Student: The target is a phage antirepressor KilAC domain-containing protein from Listeria.

Target sequence: MLENEVKTQTIAEYEPKVSYYDQILKSPGLITVTQIATDYDLTAHKLNKILYEEQVQHKVGGQWILYKKHMNLGLTKSETVSIVHSNGRLGTKVNTKWTQKGRLFIHEILENVGIQAVIDKDI

Starting minibinder: QEAIREVKKALRRALRRFFDPEDKYGADNTDAFLKKVRRKDPAAGRKYEARYRFIEYLIELLRELQQ

Folding the sequences together gives this model.
């Protein structure tokens, strides 16, 4: 417990509820779709499916790719990782992460289909 | 409640306006962005700090309306 009575944290229990907007503002700027899905008590699979159904992304060669109209809006960033294949050849792998702007966008999508972030359900 | 909806709309707009330049500066989070901008362009830094305070105000207002 961070304050001296962490312990007797009746005050902590009465603290005003933080909205998901505040969580986005104060969290790390790049996170995975899995981490975002956890914010809504969803699997990454379910979240990706919803984004597909809402015309945000589509699957190409086993990878989720944003539709063109969303690609240049700062919603995601690609992180390139160097790898060594089993045959010893150097290669790269691209990992996609979501920005704070991307999280805000996903939040709006999910609200429109009736899905609330866990922190917003705290009643 | 209509007031809550209107505050949410304003908040989403303010956040989007704030994150656009954050990405342009290559910052991965808000704290890094504000520090980087303040160091390189103090006048811009004050502008974005004011926008950040406005966002905090809207978050607080939303919390009050939802009680």
């Amino acid at each position: 417990m961070l304050e001296n009575e962490v312990k007797t944290q009746t005050i902590a229990e009465y603290e005003p509820k933080v909205s998901y907007y505040d969580q986005i503002l104060k969290s790390p700027g790049l996170i995975t779709v899995t981490q975002i899905a956890t914010d809504y008590d969803l699997t990454a699979h379910k979240l990706n499916k919803i984004l597909y159904e809402e015309q945000v992304q589509h699957k190409v060669g086993g990878q989720w790719i944003l539709y063109k109209k969303h690609m240049n809006l700062g919603l995601t960033k690609s992180e390139t990782v160097s790898i060594v294949h089993s045959n010893g050849r150097l290669g790269t792998k691209v990992n996609t992460k979501w920005t704070q702007k991307g999280r805000l966008f996903i939040h709006e999508i999910l609200e429109n289909v009736g899905i609330q972030a866990v922190i917003d359900k705290d009643i | 409640q209509e007031a809550i909806r209107e505050v949410k709309k304003a908040l989403r707009r303010a956040l989007r306006r704030f994150f656009d330049p954050e990405d342009k500066y290559g910052a991965d989070n808000t704290d890094a962005f504000l520090k980087k901008v303040r160091r390189k362009d103090p006048a811009a830094g004050r502008k974005y700090e004011a926008r950040y305070r406005f966002i905090e105000y809207l978050i607080e207002l939303l919390r009050e309306l939802q009680q």

All structures and binding outcomes here come from computation rather than measurement.

What happens in a binder mutant with Leu11 to Ile, Arg12 to Trp and Arg63 to Asp?

Tutor: Computed binding drops sharply, and no reliable pose emerges. In helix 1, Leu11 and Arg12 originally rest against the target's Tyr21, and Arg12 forms salt bridges with its Glu108 and Glu111. Tryptophan cannot supply that charge, though any of the substitutions could be responsible.

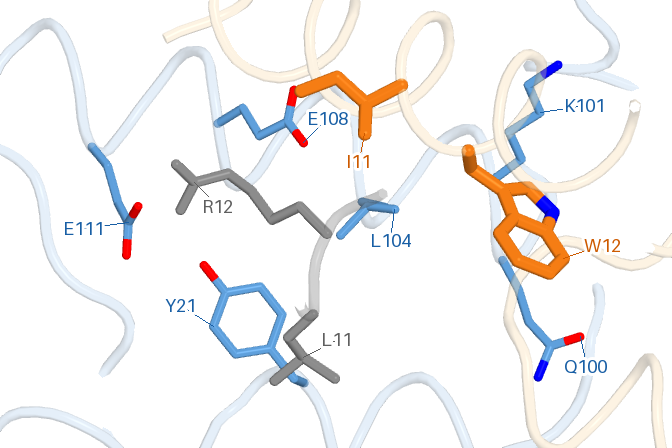
Arg12 to Trp and Leu11 to Ile, overlaid on the earlier pose near Tyr21, Glu108 and Glu111, with old side chains gray, new ones orange and target residues blue. In every panel, a dashed line is a polar contact in that particular model; the text counts only contacts that most of the models share.

Student: What about Arg12 to Lys, Tyr52 to Arg and Leu62 to Arg?

Tutor: These are expected to reduce affinity greatly, again leaving the pose uncertain. Lysine keeps the charge, but in helix 3, Tyr52 and Leu62 cover the target's Leu25 and Tyr21. Charged replacements probably suit that greasy surface poorly.

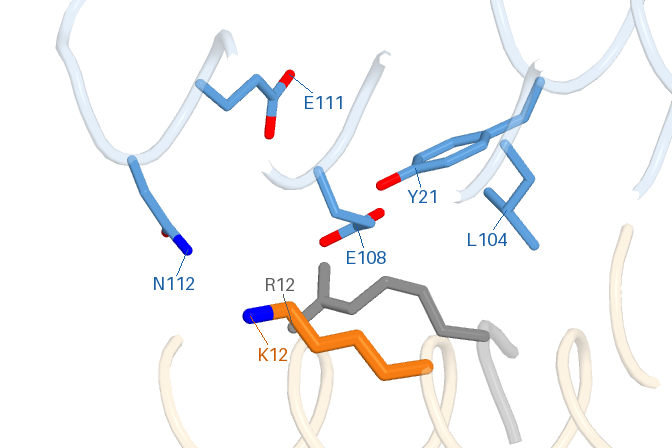
Arg12 to Lys near the target's Tyr21, Glu108 and Glu111.

Student: And Ala10 to Glu, Leu15 to Met and Asp28 to Asn?

Tutor: Computed binding goes up, making this the working design. Leu15 touched the target's Tyr21 and Leu104; the longer, flexible methionine also reaches Ile24 and Leu25, plausibly filling the hydrophobic patch better. The binder's Phe18 and Ile55 now meet that Leu25 too. Glu10 has no lasting contact, and Asn28 preserves a backbone hydrogen bond from the binder's loop to target Gly29.

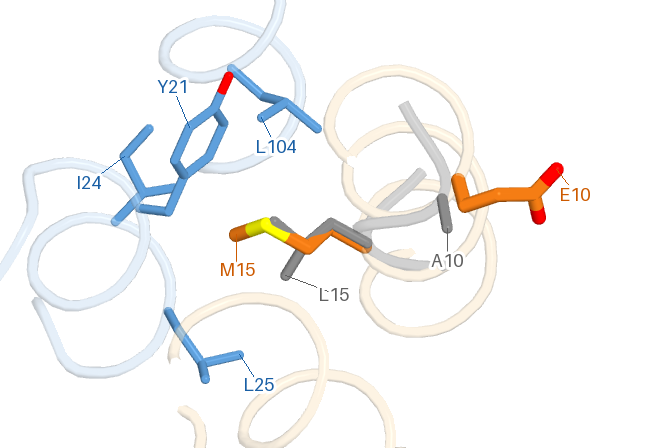
Leu15 to Met and Ala10 to Glu, with the target's Tyr21, Ile24, Leu25 and Leu104.

Student: What follows from Pro21 to Gly, Glu22 to Arg and Glu60 to Arg?

Tutor: They are expected to enhance affinity, so all join the working design. Glu22 only grazed the target's Gln100, whereas arginine donates hydrogen bonds to the backbone of its Leu25 and Ser27. That may outweigh the lost salt bridge from binder Asp23 to target Lys77. Neither Gly21 nor Arg60 holds a contact.

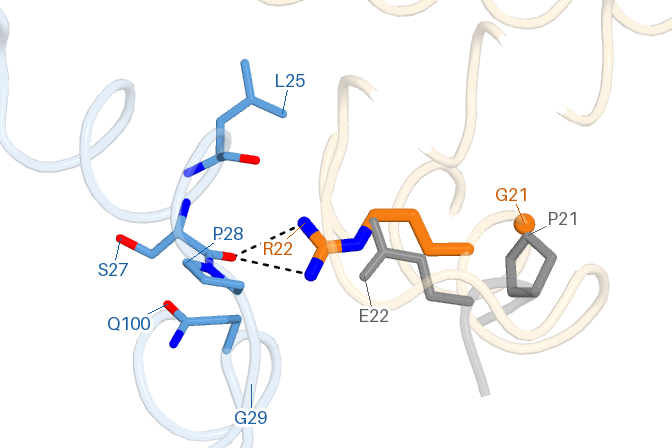
Glu22 to Arg and Pro21 to Gly, with the target's Leu25, Ser27 and Gln100.

Student: How do Phe19 to Met, Asp20 to Glu and Arg63 to Gln fare?

Tutor: Computed binding goes down. Phe19, in helix 1, spans the target's Ile24, Leu25, Gln100 and Lys101, and methionine retains only the latter pair. The other replacements preserve their interactions, so the missing ring is the likeliest cause.

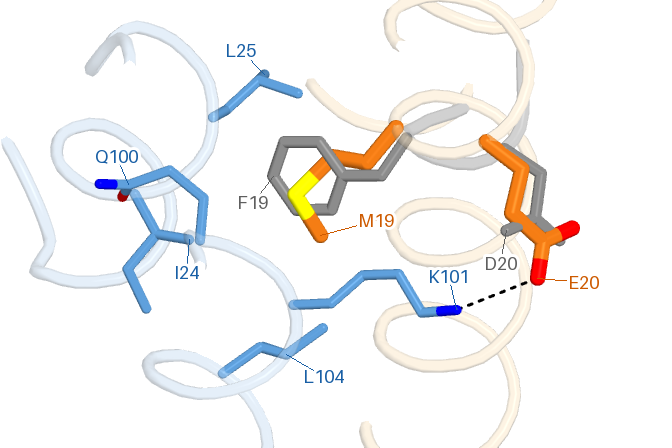
Phe19 to Met and Asp20 to Glu beside the target's Ile24, Leu25 and Lys101.

Student: Suppose we take Met15 to Ala, Phe19 to Gln and Arg22 to His.

Tutor: Predicted binding falls steeply, with no dependable pose. Alanine and glutamine remove much of the hydrophobic cover over the target's Ile24 and Leu25, and histidine may be too short for Arg22's backbone hydrogen bonds.

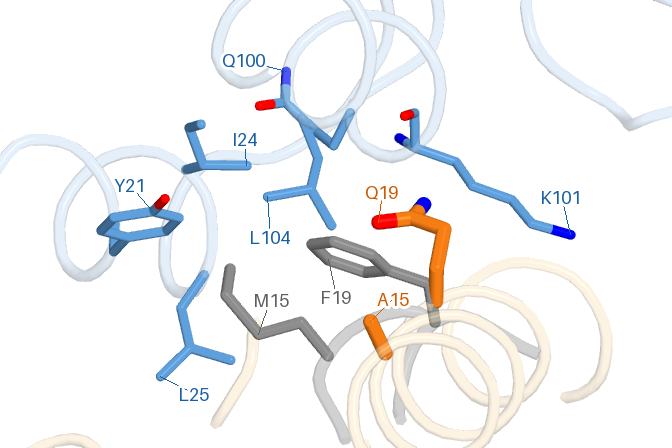
Met15 to Ala and Phe19 to Gln, superimposed on the earlier pose by the target's Tyr21, Ile24 and Leu25.

Student: What of Leu11 to Ile, Arg12 to Lys and Leu62 to Thr?

Tutor: A large reduction in affinity is expected. Ile11 still meets the target's Tyr21, but the small, polar Thr62 loses it. Lys12 lies against target Glu108 without arginine's salt bridge, suggesting that positive charge alone is insufficient.

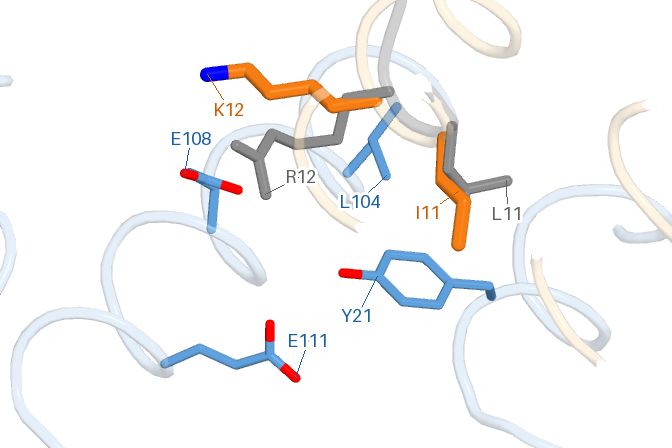
Arg12 to Lys and Leu11 to Ile near the target's Tyr21 and Glu108.

Student: And Arg12 to Glu, Asp20 to Glu and Tyr52 to Trp?

Tutor: Computed binding goes far down. Glu12 hydrogen-bonds to the target's Tyr21 but puts a negative charge beside its Glu108, probably turning attraction into repulsion. Glu20 and Trp52 keep their partners, although the binder's Arg22 loses its backbone hydrogen bonds.

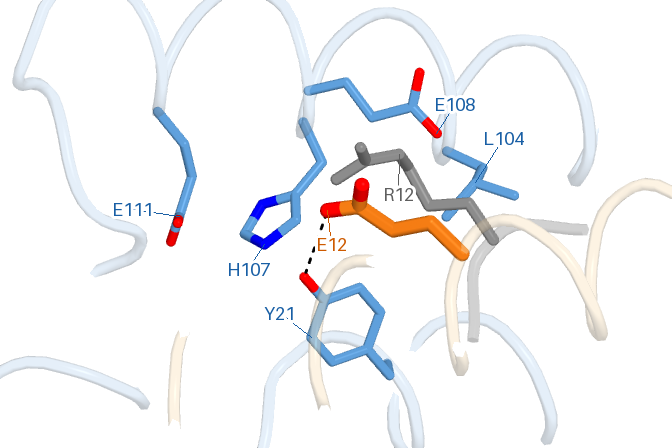
Arg12 to Glu beside the target's Tyr21, Leu104 and Glu108.

Student: What do Asp23 to Glu and Arg63 to Val do?

Tutor: This pair is expected to enhance affinity and enters the working design. Glu23 restores the salt bridge to the target's Lys77, perhaps helped by its extra reach. In helix 3, Val63 packs against target Lys17, replacing arginine's hydrogen bond to that residue's backbone and removing a positive charge near a lysine. Either substitution could account for the gain.

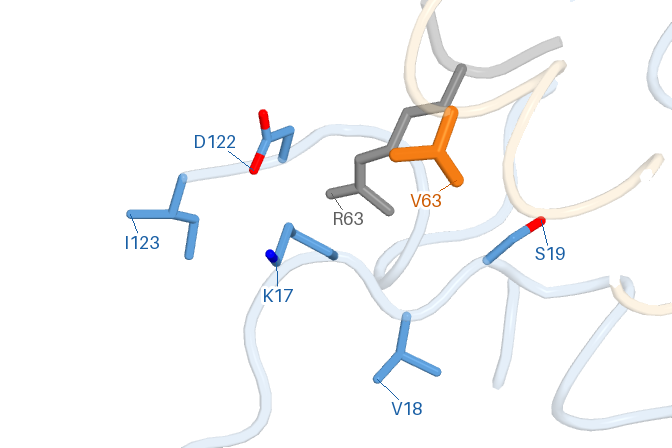
Arg63 to Val by the target's Lys17, Val18 and Ser19.

Student: How about Leu11 to Ile with Phe19 to His?

Tutor: Computed binding declines. Ile11 stays on the target's Tyr21. His19 gains a hydrogen bond to the backbone of target Ile24 but stops packing against that residue and Lys101. A smaller, polar ring seems a poor trade here.

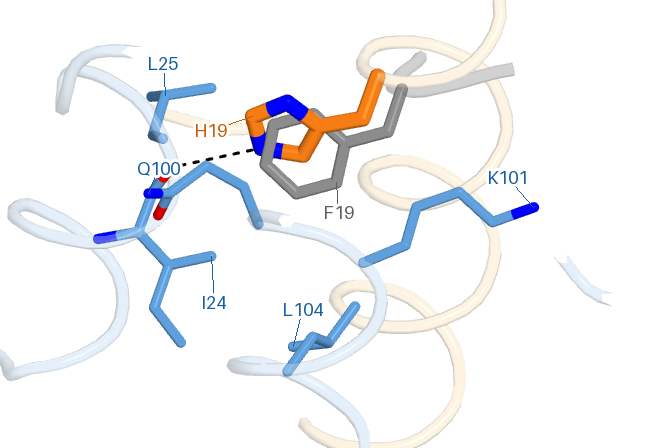
Phe19 to His among the target's Ile24, Leu25, Gln100 and Lys101.

Student: What happens with Lys8 to Ser, Arg12 to Gln and Phe18 to Tyr?

Tutor: Affinity is expected to fall. Ser8 gives up a salt bridge to the target's Glu111, and Gln12 gives up another to Glu108 while keeping the hydrogen bond to Tyr21. Tyr18 still covers target Leu25, which points toward the lost charges on helix 1.

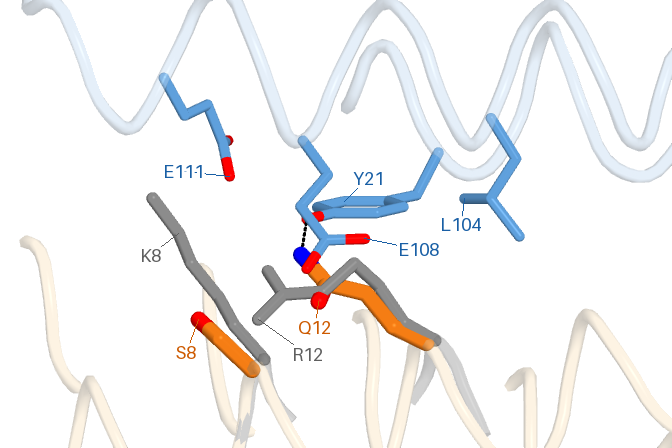
Arg12 to Gln and Lys8 to Ser near the target's Tyr21, Glu108 and Glu111.

Student: And Phe19 to His together with Val63 to Ala?

Tutor: Down goes computed binding. His19 again trades packing on the target's Ile24 for a backbone hydrogen bond, though it keeps Lys101 this time. Ala63 loses touch with target Lys17, so both changes may cost nonpolar contact.

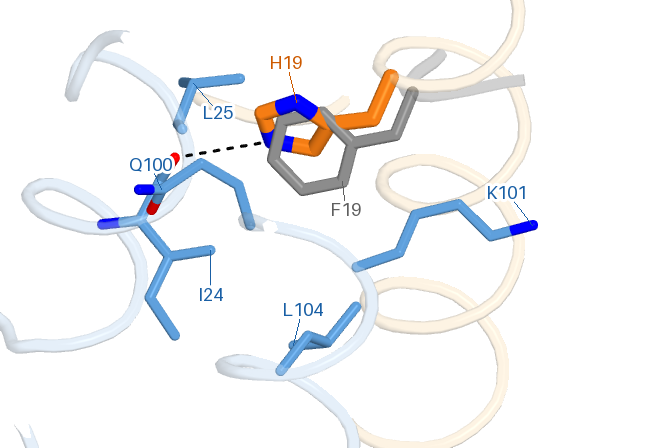
Phe19 to His with the target's Ile24, Leu25, Gln100 and Lys101.

Student: What about Lys8 to Tyr and Leu11 to Gly?

Tutor: These are expected to reduce affinity severely, and the binder cannot be placed reliably. Tyrosine lacks the charge that paired with the target's Glu111. Glycine offers no side chain to its Tyr21 and may also loosen the binder's helix 1.

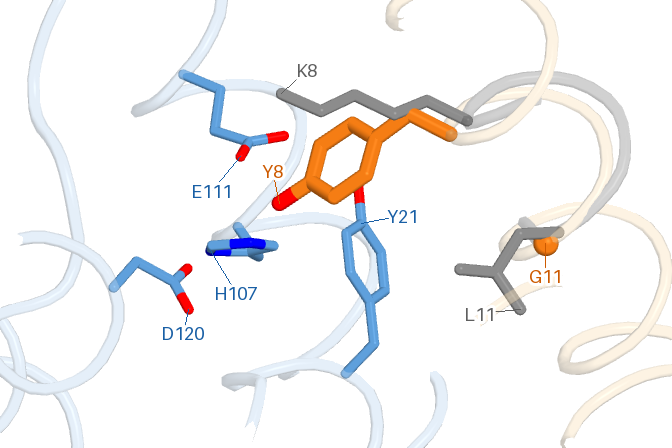
Lys8 to Tyr and Leu11 to Gly, set onto the earlier pose near the target's Tyr21 and Glu111.

Student: Consider Phe18 to Met, Phe19 to Leu and Leu62 to Pro.

Tutor: Computed binding goes down a long way. Met18 only brushes the target's Leu25, and Leu19 loses it altogether, so neither matches the ring it replaces. Pro62 leaves target Tyr21 and could distort helix 3, since proline cannot donate a backbone hydrogen bond.

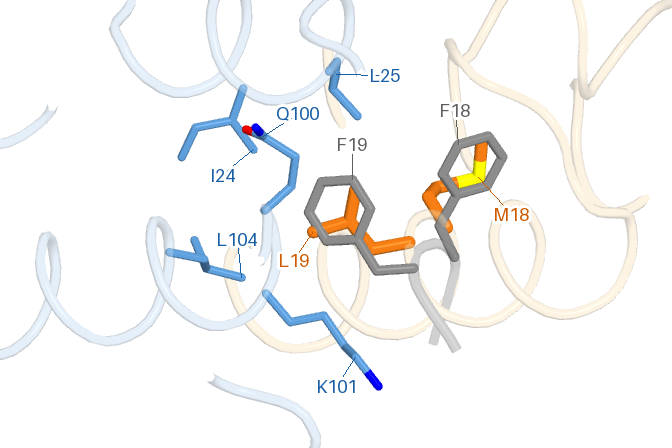
Phe19 to Leu and Phe18 to Met around the target's Ile24 and Leu25.

Student: How does the mutant with Arg12 to Asn, Arg16 to Met and Phe19 to Gln compare?

Tutor: Its expected affinity is lower. Met16 extends its packing from the target's Lys101 to Leu104 and Phe105, but apparently cannot offset the rest. Asn12 has a hydrogen bond to target Glu108 in place of the salt bridge, and Gln19 misses target Ile24 and Leu25.

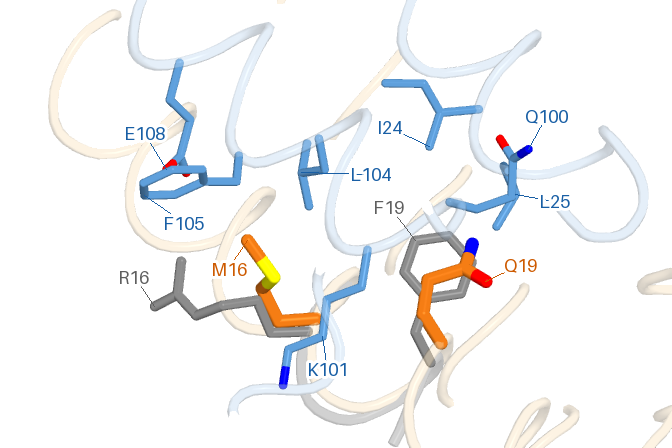
Phe19 to Gln and Arg16 to Met with the target's Ile24, Leu25, Leu104 and Phe105.

Student: And Phe19 to Leu, Arg22 to Met and Leu62 to Phe?

Tutor: Computed binding weakens. Phe62 stays against the target's Tyr21, but Leu19 loses its Ile24 and Leu25, suggesting that hydrophobicity needs the right shape here. Met22 cannot donate arginine's hydrogen bond to the backbone of target Ser27.

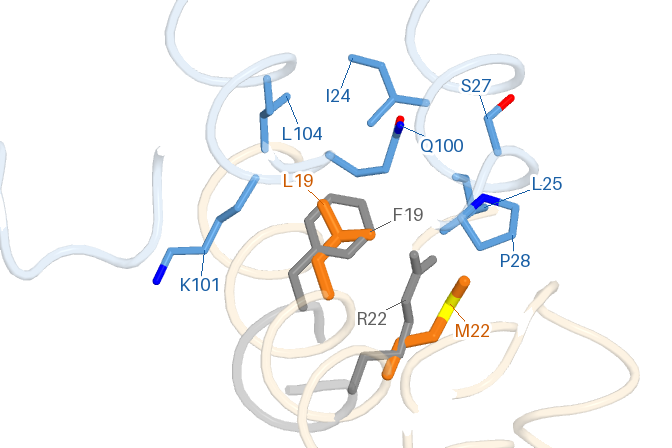
Phe19 to Leu and Arg22 to Met near the target's Ile24, Leu25 and Ser27.

Student: What comes of Lys8 to Asn, Glu23 to Val and Asn29 to Arg?

Tutor: Predicted binding drops heavily, without a trustworthy pose. The charges that paired with the target's Glu111 and Lys77 both disappear, and a bulky arginine replaces the loop residue resting on its Pro28. Their separate effects are unknown.

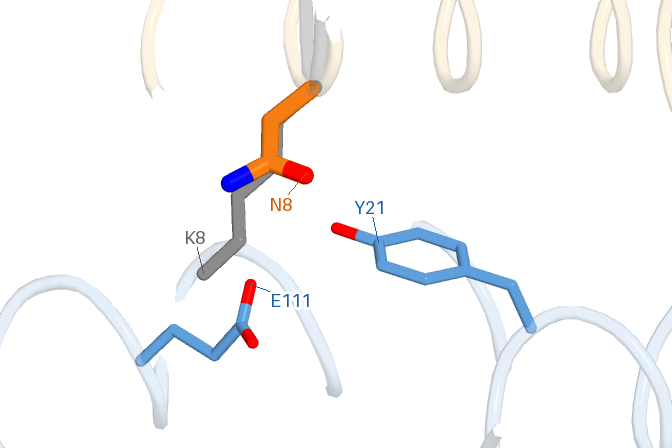
Lys8 to Asn, overlaid on the earlier pose near the target's Tyr21 and Glu111.

Student: What about Arg16 to Val and Ile55 to Arg?

Tutor: They are expected to reduce affinity greatly. Val16 still touches the target's Lys101 and Arg55 its Leu25, so those contacts explain little. A charge on that hydrophobic patch may shift the binder, whose loop loses target Pro28 and Gly29.

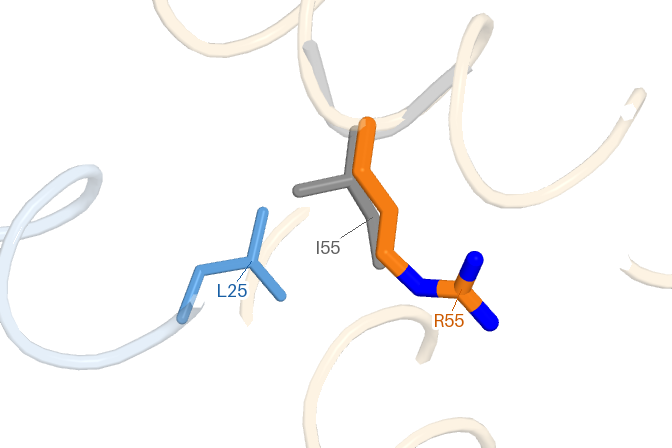
Ile55 to Arg against the target's Leu25.

Student: Which design is best overall?

Tutor: The working design carrying Ala10 to Glu, Leu15 to Met, Pro21 to Gly, Glu22 to Arg, Asp23 to Glu, Asp28 to Asn, Glu60 to Arg and Arg63 to Val. Its computed binding is far above the starting design's, with a confidently modelled interface.

Final sequence: QEAIREVKKELRRAMRRFFDGREKYGANNTDAFLKKVRRKDPAAGRKYEARYRFIEYLIRLLVELQQ

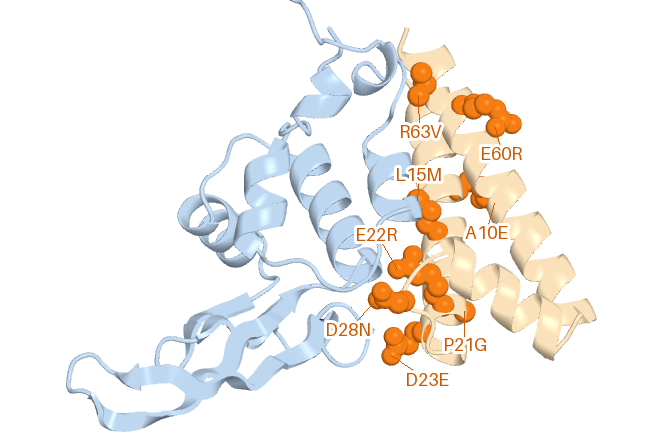
The final complex, with the target pale blue, the binder pale orange and side chains that differ from the start as orange spheres.

Student: So what does this target want from a binder?

Tutor: Substitutions came in groups, so individual roles are inferred. The predictions favor hydrophobic cover over the target's Tyr21, Ile24, Leu25 and Leu104: a flexible Met15, aromatic rings at 18, 19 and 52, and aliphatic side chains at 11, 55, 59 and 62.

Around that core, they favor complementary charges, with binder Lys8 and Arg12 facing target Glu111 and Glu108, and binder Asp20 and Glu23 facing target Lys101 and Lys77. The binder's Arg22 and Asn28 hydrogen-bond to the target's loop backbone, while Val63 rests on its Lys17.

They argue against replacing Arg12 or Phe19, since every such mutant lost computed binding, and against putting charges, tiny side chains or helix breakers into the hydrophobic core.